Target: Nucleotide modification associated domain-containing protein, from Bacteroidota.

Target sequence: MRESIKVLQECAEIQDKKSRDYQNPNSRIKQNDYYPRGVMSIMELINTKNIRLWSVLEAMENDPNYEPNFESVEDSLKDMINYASFAVAYCRGKIDGQDTNRDFLNREKKNENRTDG

Starting nanobody, numbered sequentially along the chain: QVQLVESGGGLVQAGASLRLSCAASGSISDSDEYMMGWYRQAPGKQRELVAAILSIGGSTNYADSVKGRFTISRDRAKNMVYLQMNSLKPEDTAVYYCNFQSLDLTRPYESWGQGTQVTVSS

All structures and outcomes here are computed predictions, not measurements.

## Variant 1

Mutating Q to K at position 101, in CDR3, is computed to be unfavorable, so the starting nanobody remains the template. The glutamine rests against target Y34, whereas the lysine variant cannot be placed reliably. A charge may be hard to accommodate beside that ring.

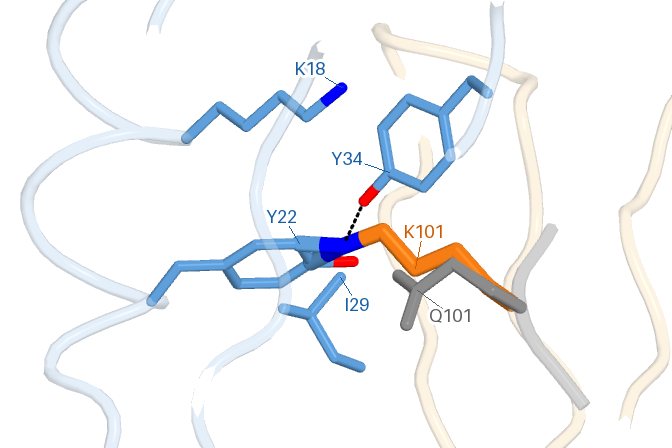
Q to K at position 101, with the old side chain gray, the new one orange and target K18, Y22, I29 and Y34 blue. Throughout, dashed lines are the polar contacts of just the one model drawn; only those that persist from model to model count as bonds in the text.

## Variant 2

CDR3 takes L to I at position 103, R to S at 107 and P to F at 108, and the variant comes out far behind in the prediction. Its pose is uncertain. Disturbing L103's packing against target Y34 and L45, or removing R107's salt bridge to target D75, could contribute.

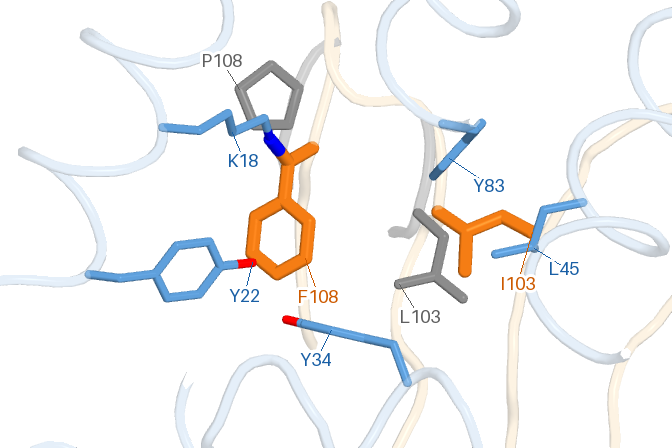
L to I at 103 and P to F at 108, with target K18, Y34, L45 and Y83.

## Variant 3

With N to Q at position 61, in CDR2, the nanobody is less likely to bind, by the model. The longer amide still touches target P36 but hydrogen-bonds to target S41 instead of the D33 backbone. Binder T106 also loses its backbone bond to target D79, suggesting a shifted fit.

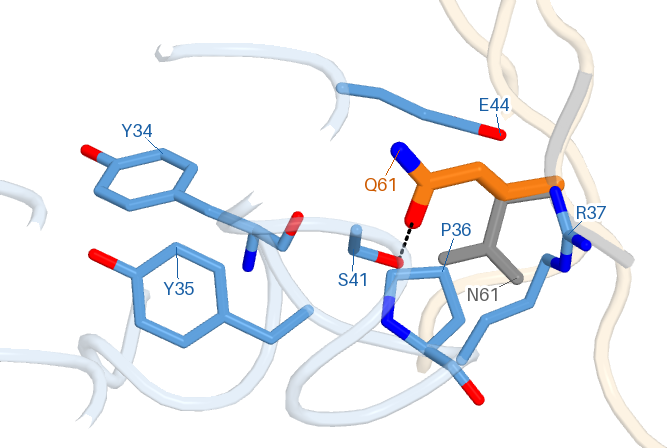
N to Q at 61 near target P36 and S41, with the old binder overlaid on the new pose.

## Variant 4

N to F at position 61 is predicted to destabilize the complex greatly. No dependable pose emerges, and a phenyl ring cannot replace asparagine's hydrogen bond to the target D33 backbone.

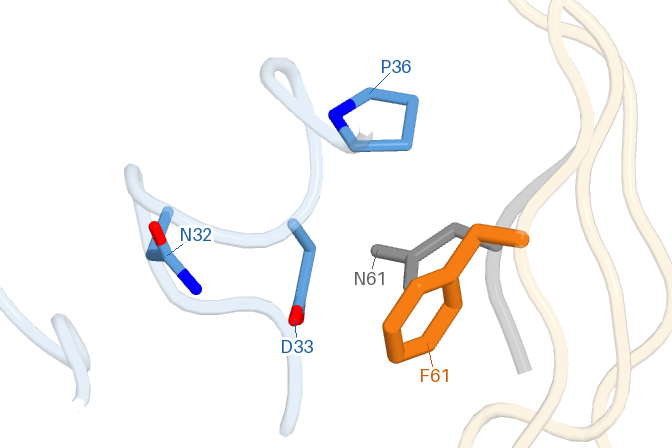
N to F at 61, with target N32, D33 and P36.

## Variant 5

L to G at position 54, in CDR2, comes out behind in the prediction. Leucine lies against target P36, while glycine makes no lasting contact. New packing between binder Y39 and target D33 apparently fails to compensate.

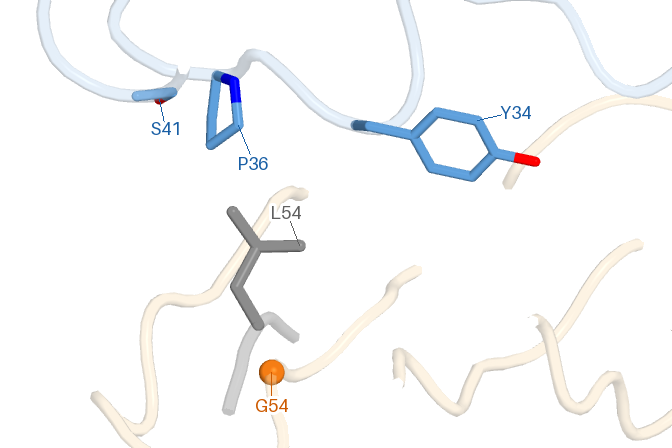
L to G at 54, with target Y34, P36 and S41.

## Variant 6

Together, T to L at position 60, L to D at 105 and P to V at 108 are computed to be highly unfavorable. The template's L105 nestles among target K18, D79, Y83 and F86, while T60 and P108 only graze the target. The new pose is unresolved, but a carboxylate near those rings and acidic D79 is a plausible cause.

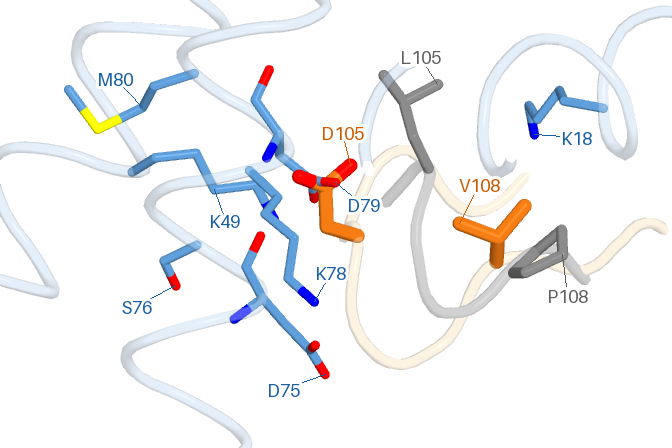
L to D at 105 and P to V at 108, overlaid on the template's pose, near target K18 and D79.

## Variant 7

Combining N to L at position 61, L to R at 105 and P to Q at 108 makes the nanobody far less likely to bind, by the model. No clear pose results. Leucine cannot make N61's bond to target D33, and arginine would bring positive charge near target K18; either could matter.

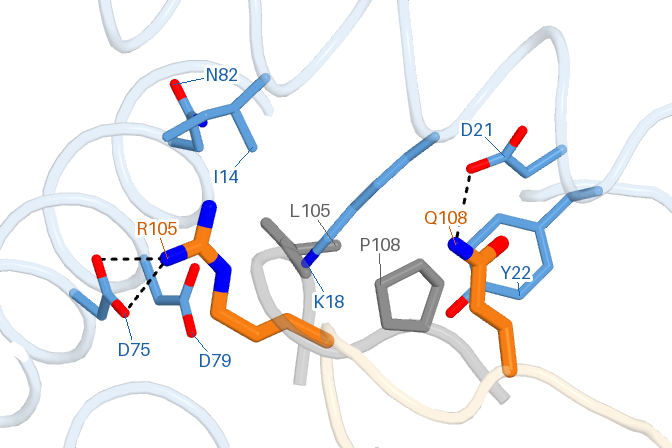
L to R at 105 and P to Q at 108, with target K18, Y22 and D79.

## Variant 8

In CDR2, I to F at position 56, S to A at 59 and T to L at 60 are predicted to destabilize the complex severely. I56 sits against target T48, and the other two only brush the loop around target P36. The ring may be too bulky, though without a trustworthy pose this is a guess.

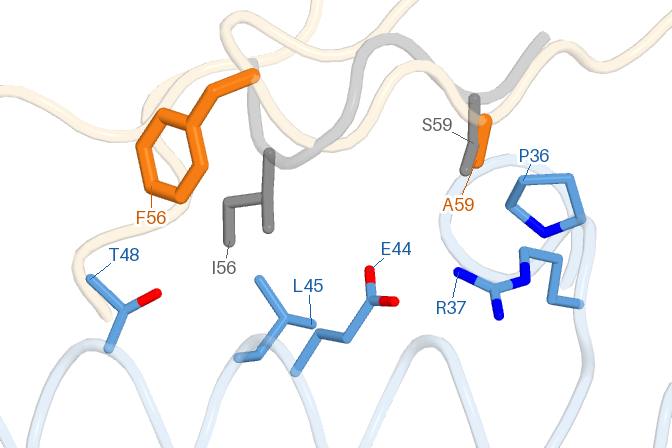
I to F at 56 and S to A at 59, overlaid on the template's pose, near target P36, R37 and T48.

## Variant 9

The variant with E to W at position 33, D to G at 104 and R to K at 107 falls far behind in the prediction. Its placement is uncertain. It gives up the glutamate that hydrogen-bonds to target T48 and the aspartate that pairs with target K49, and glycine may also loosen CDR3.

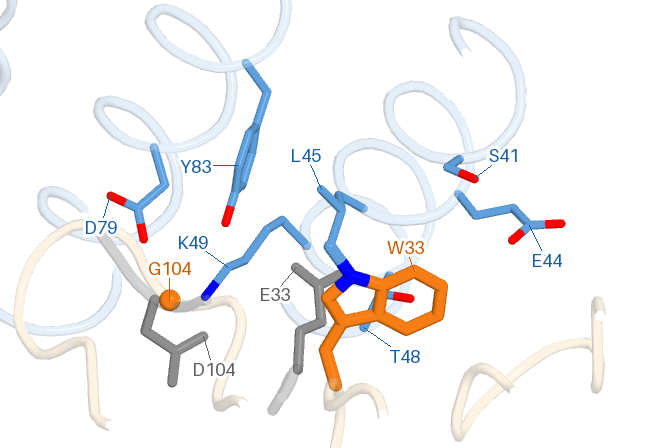
E to W at 33 and D to G at 104, with target L45, T48, K49 and D79.

## Variant 10

L to G at position 103 is computed to be strongly unfavorable. Without the side chain that packs against target Y34 and L45, the model finds no convincing pose, suggesting that this leucine is a hydrophobic anchor.

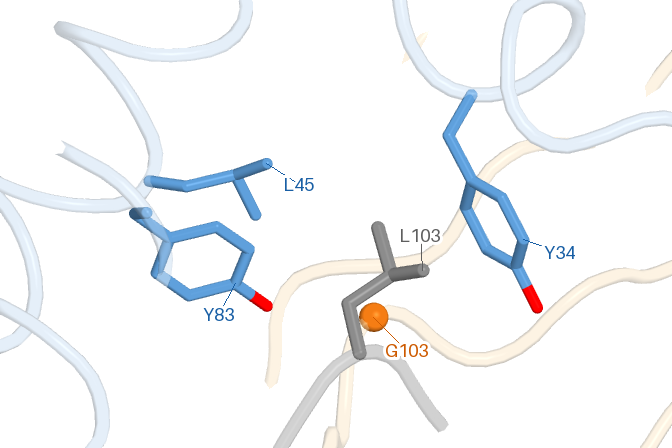
L to G at 103, with target Y34, L45 and Y83.

## Variant 11

L to F at position 54 is predicted to stabilize the complex. Phenylalanine keeps the contact with target P36 and also reaches target Y34, probably covering this nonpolar patch more fully. Binder S102 gains a backbone hydrogen bond to target K18. This variant becomes the template.

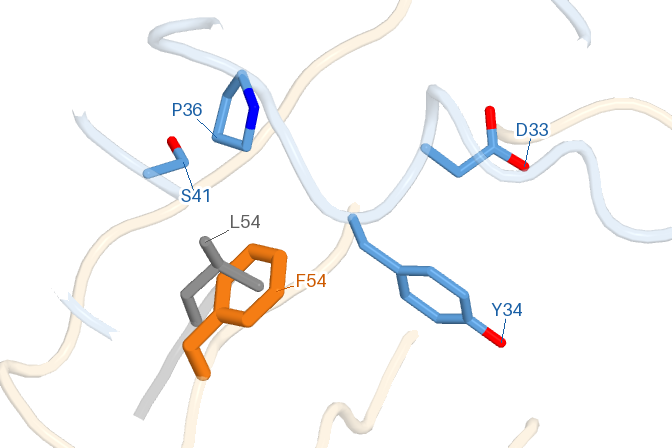
L to F at 54, with target D33, Y34 and P36.

## Variant 12

With D to L at position 32, S to D at 59 and Y to S at 109, the nanobody comes out ahead in the prediction. D59 forms a salt bridge with target R37, despite lying near target E44, while binder positions 32 and 109 have no steady contact before or after.

Binder S31 and E33 gain packing against target R52 and L45, respectively, and T106 adds a hydrogen bond to target D79. However, E33 loses its polar links to target T48 and K49, and Q101 its hydrogen bond to target Y34. The new salt bridge may explain the gain, but it is not tested alone. All three mutations enter the template.

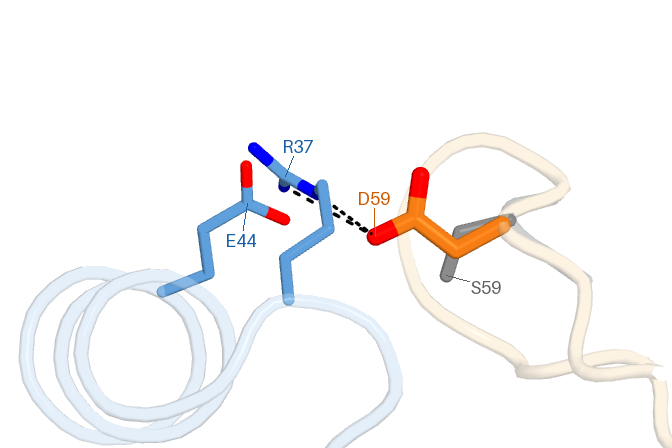
S to D at 59, with target R37 and E44.

## Variant 13

F to Y at position 54, L to P at 103 and E to D at 110 leave the nanobody much less likely to bind, by the model. Proline keeps the backbone bond to target Y83 but loses the packing against target Y34 and L45. New polar contacts, from Y54 to the target D33 backbone and from D110 to target K18 and Y22, do not rescue the variant.

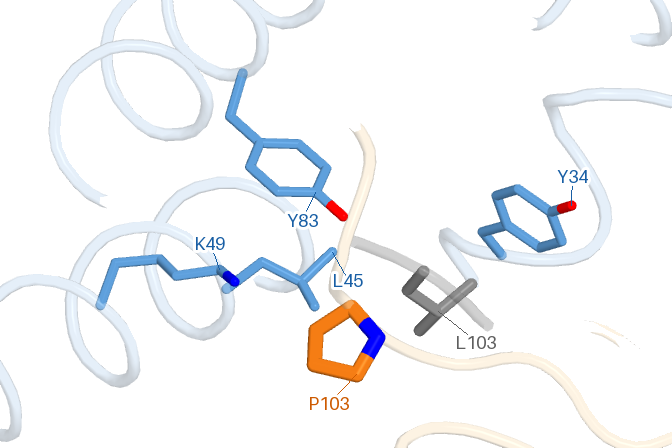
L to P at 103, with target Y34, L45 and Y83.

## Variant 14

On its own, F to Y at position 54 is computed to be very unfavorable. The ring still meets target Y34 and P36, and the residue now hydrogen-bonds to that Y34's backbone. Yet binder E33 loses its packing against target L45, and T106 a hydrogen bond to target D79. Accommodating the hydroxyl may shift the binder, though the contacts hardly explain so large a drop.

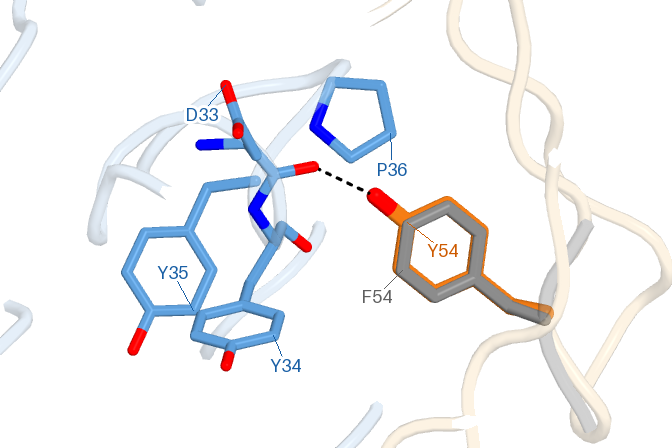
F to Y at 54, with target D33, Y34, Y35 and P36.

## Variant 15

Mutating D to G at position 30, L to Y at 105 and E to H at 110 puts the variant behind in the prediction. Y105 keeps the contacts with target K18, D79 and F86 and adds I14 and Q31, but loses N82 and Y83. Since the other two positions are peripheral, tyrosine may fit this pocket less well than leucine.

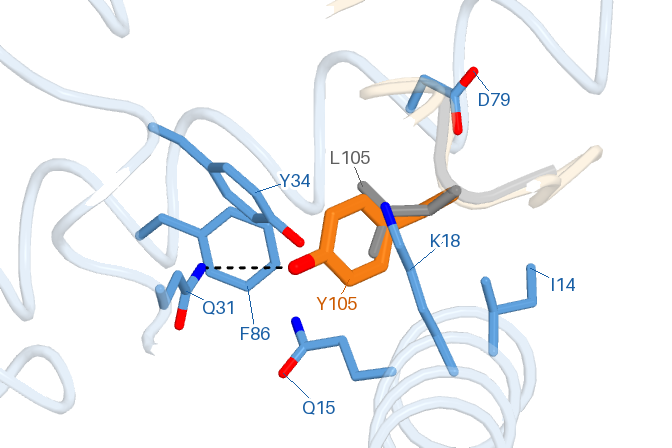
L to Y at 105, with target I14, K18, Q31 and F86.

## Variant 16

E to R at position 33, D to W at 104 and T to I at 106 are predicted to destabilize the complex sharply. The model settles on no reliable pose. Possible causes include the reversed charge beside target L45 and T48, the missing salt bridge to target K49, and the loss of the hydroxyl that bonds to target D79.

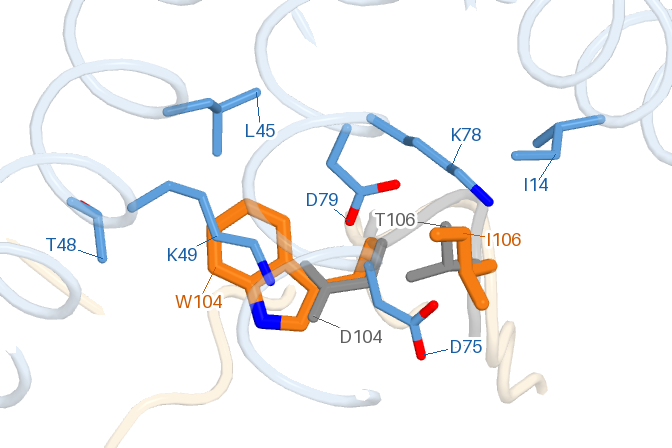
D to W at 104 and T to I at 106, with target K49, D75 and D79.

## Variant 17

By the model, a nanobody with M to K at position 35, I to Y at 56 and T to Y at 106 is far less likely to bind. In the template, M35 touches target Y34, I56 target E44 and L45, and T106 target D75 and D79. A charge and two large rings may not fit these sites, but the pose is too uncertain to tell.

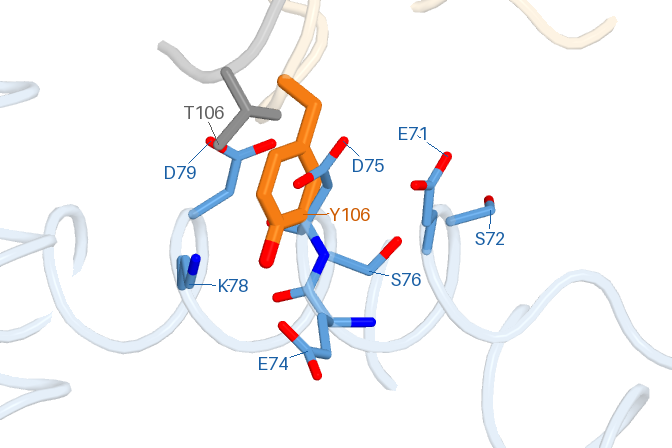
T to Y at 106, overlaid on the template's pose, near target D75, K78 and D79.

## Variant 18

The combination of I to F at position 56, N to M at 99 and L to W at 103 comes out far behind in the prediction. W103 retains leucine's partners and M99 packs against target I29, while F56 keeps target L45 but loses E44. Binder S31 and E33 lose packing, and T106 loses a hydrogen bond to target D79, so the added bulk may displace neighboring parts of the interface.

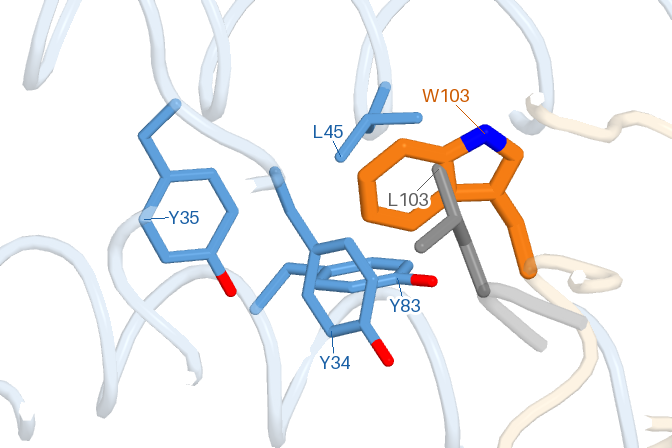
L to W at 103, with target Y34, L45 and Y83.

## Variant 19

E to Q at position 33, Q to L at 101 and T to N at 106 are computed to be unfavorable. All three keep their target partners, and Q33 adds hydrogen bonds to target T48 and the L45 backbone. Packing against target R52 passes from binder S31 to L32. These contacts do not explain the decline.

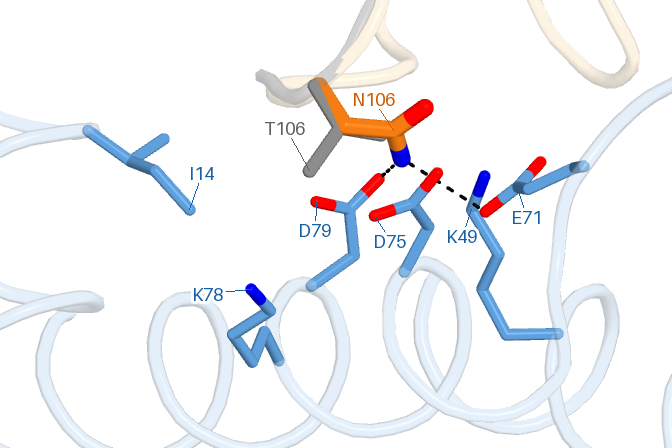
T to N at 106, with target D75, K78 and D79.

## What the predictions favor

The best design is variant 12, which is far more likely to bind than the starting nanobody, by the model. It carries D to L at position 32, L to F at 54, S to D at 59 and Y to S at 109.

Final sequence: QVQLVESGGGLVQAGASLRLSCAASGSISDSLEYMMGWYRQAPGKQRELVAAIFSIGGDTNYADSVKGRFTISRDRAKNMVYLQMNSLKPEDTAVYYCNFQSLDLTRPSESWGQGTQVTVSS

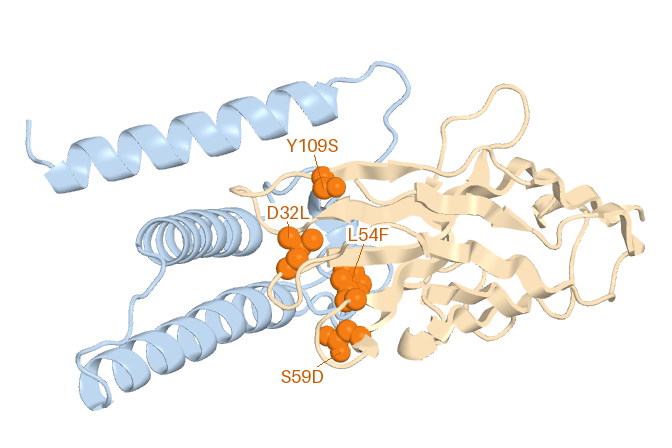
The final complex, with the target pale blue, the binder pale orange and the mutated side chains as orange spheres.

The predictions favor closely fitted nonpolar side chains at the center of the interface: L103 against target Y34 and L45, L105 among target K18, N82, Y83 and F86, and F54 over target Y34 and P36. Position 54 has the clearest evidence, with phenylalanine ahead of leucine, glycine behind leucine, and tyrosine far behind phenylalanine. Binder M35, Q101 and I56 add to this packing.

Around that center, the model favors short polar side chains: N61 for the target D33 backbone, T106 for target D79, and D104 and D59 opposite target K49 and R37. Of these, only position 61 is tested alone. Framework Y39, L49 and W112 meet target I29 and D33, and D64 pairs with target R102, but none is varied.

The predictions argue against removing the side chain at 54 or 103, adding a hydroxyl to F54, enlarging N61 or placing lysine at 101. Charge at 105 and large rings at 56, 103, 104 or 106 also look best avoided, though that evidence comes only from combined mutations. An added hydrogen bond does not by itself improve predicted binding.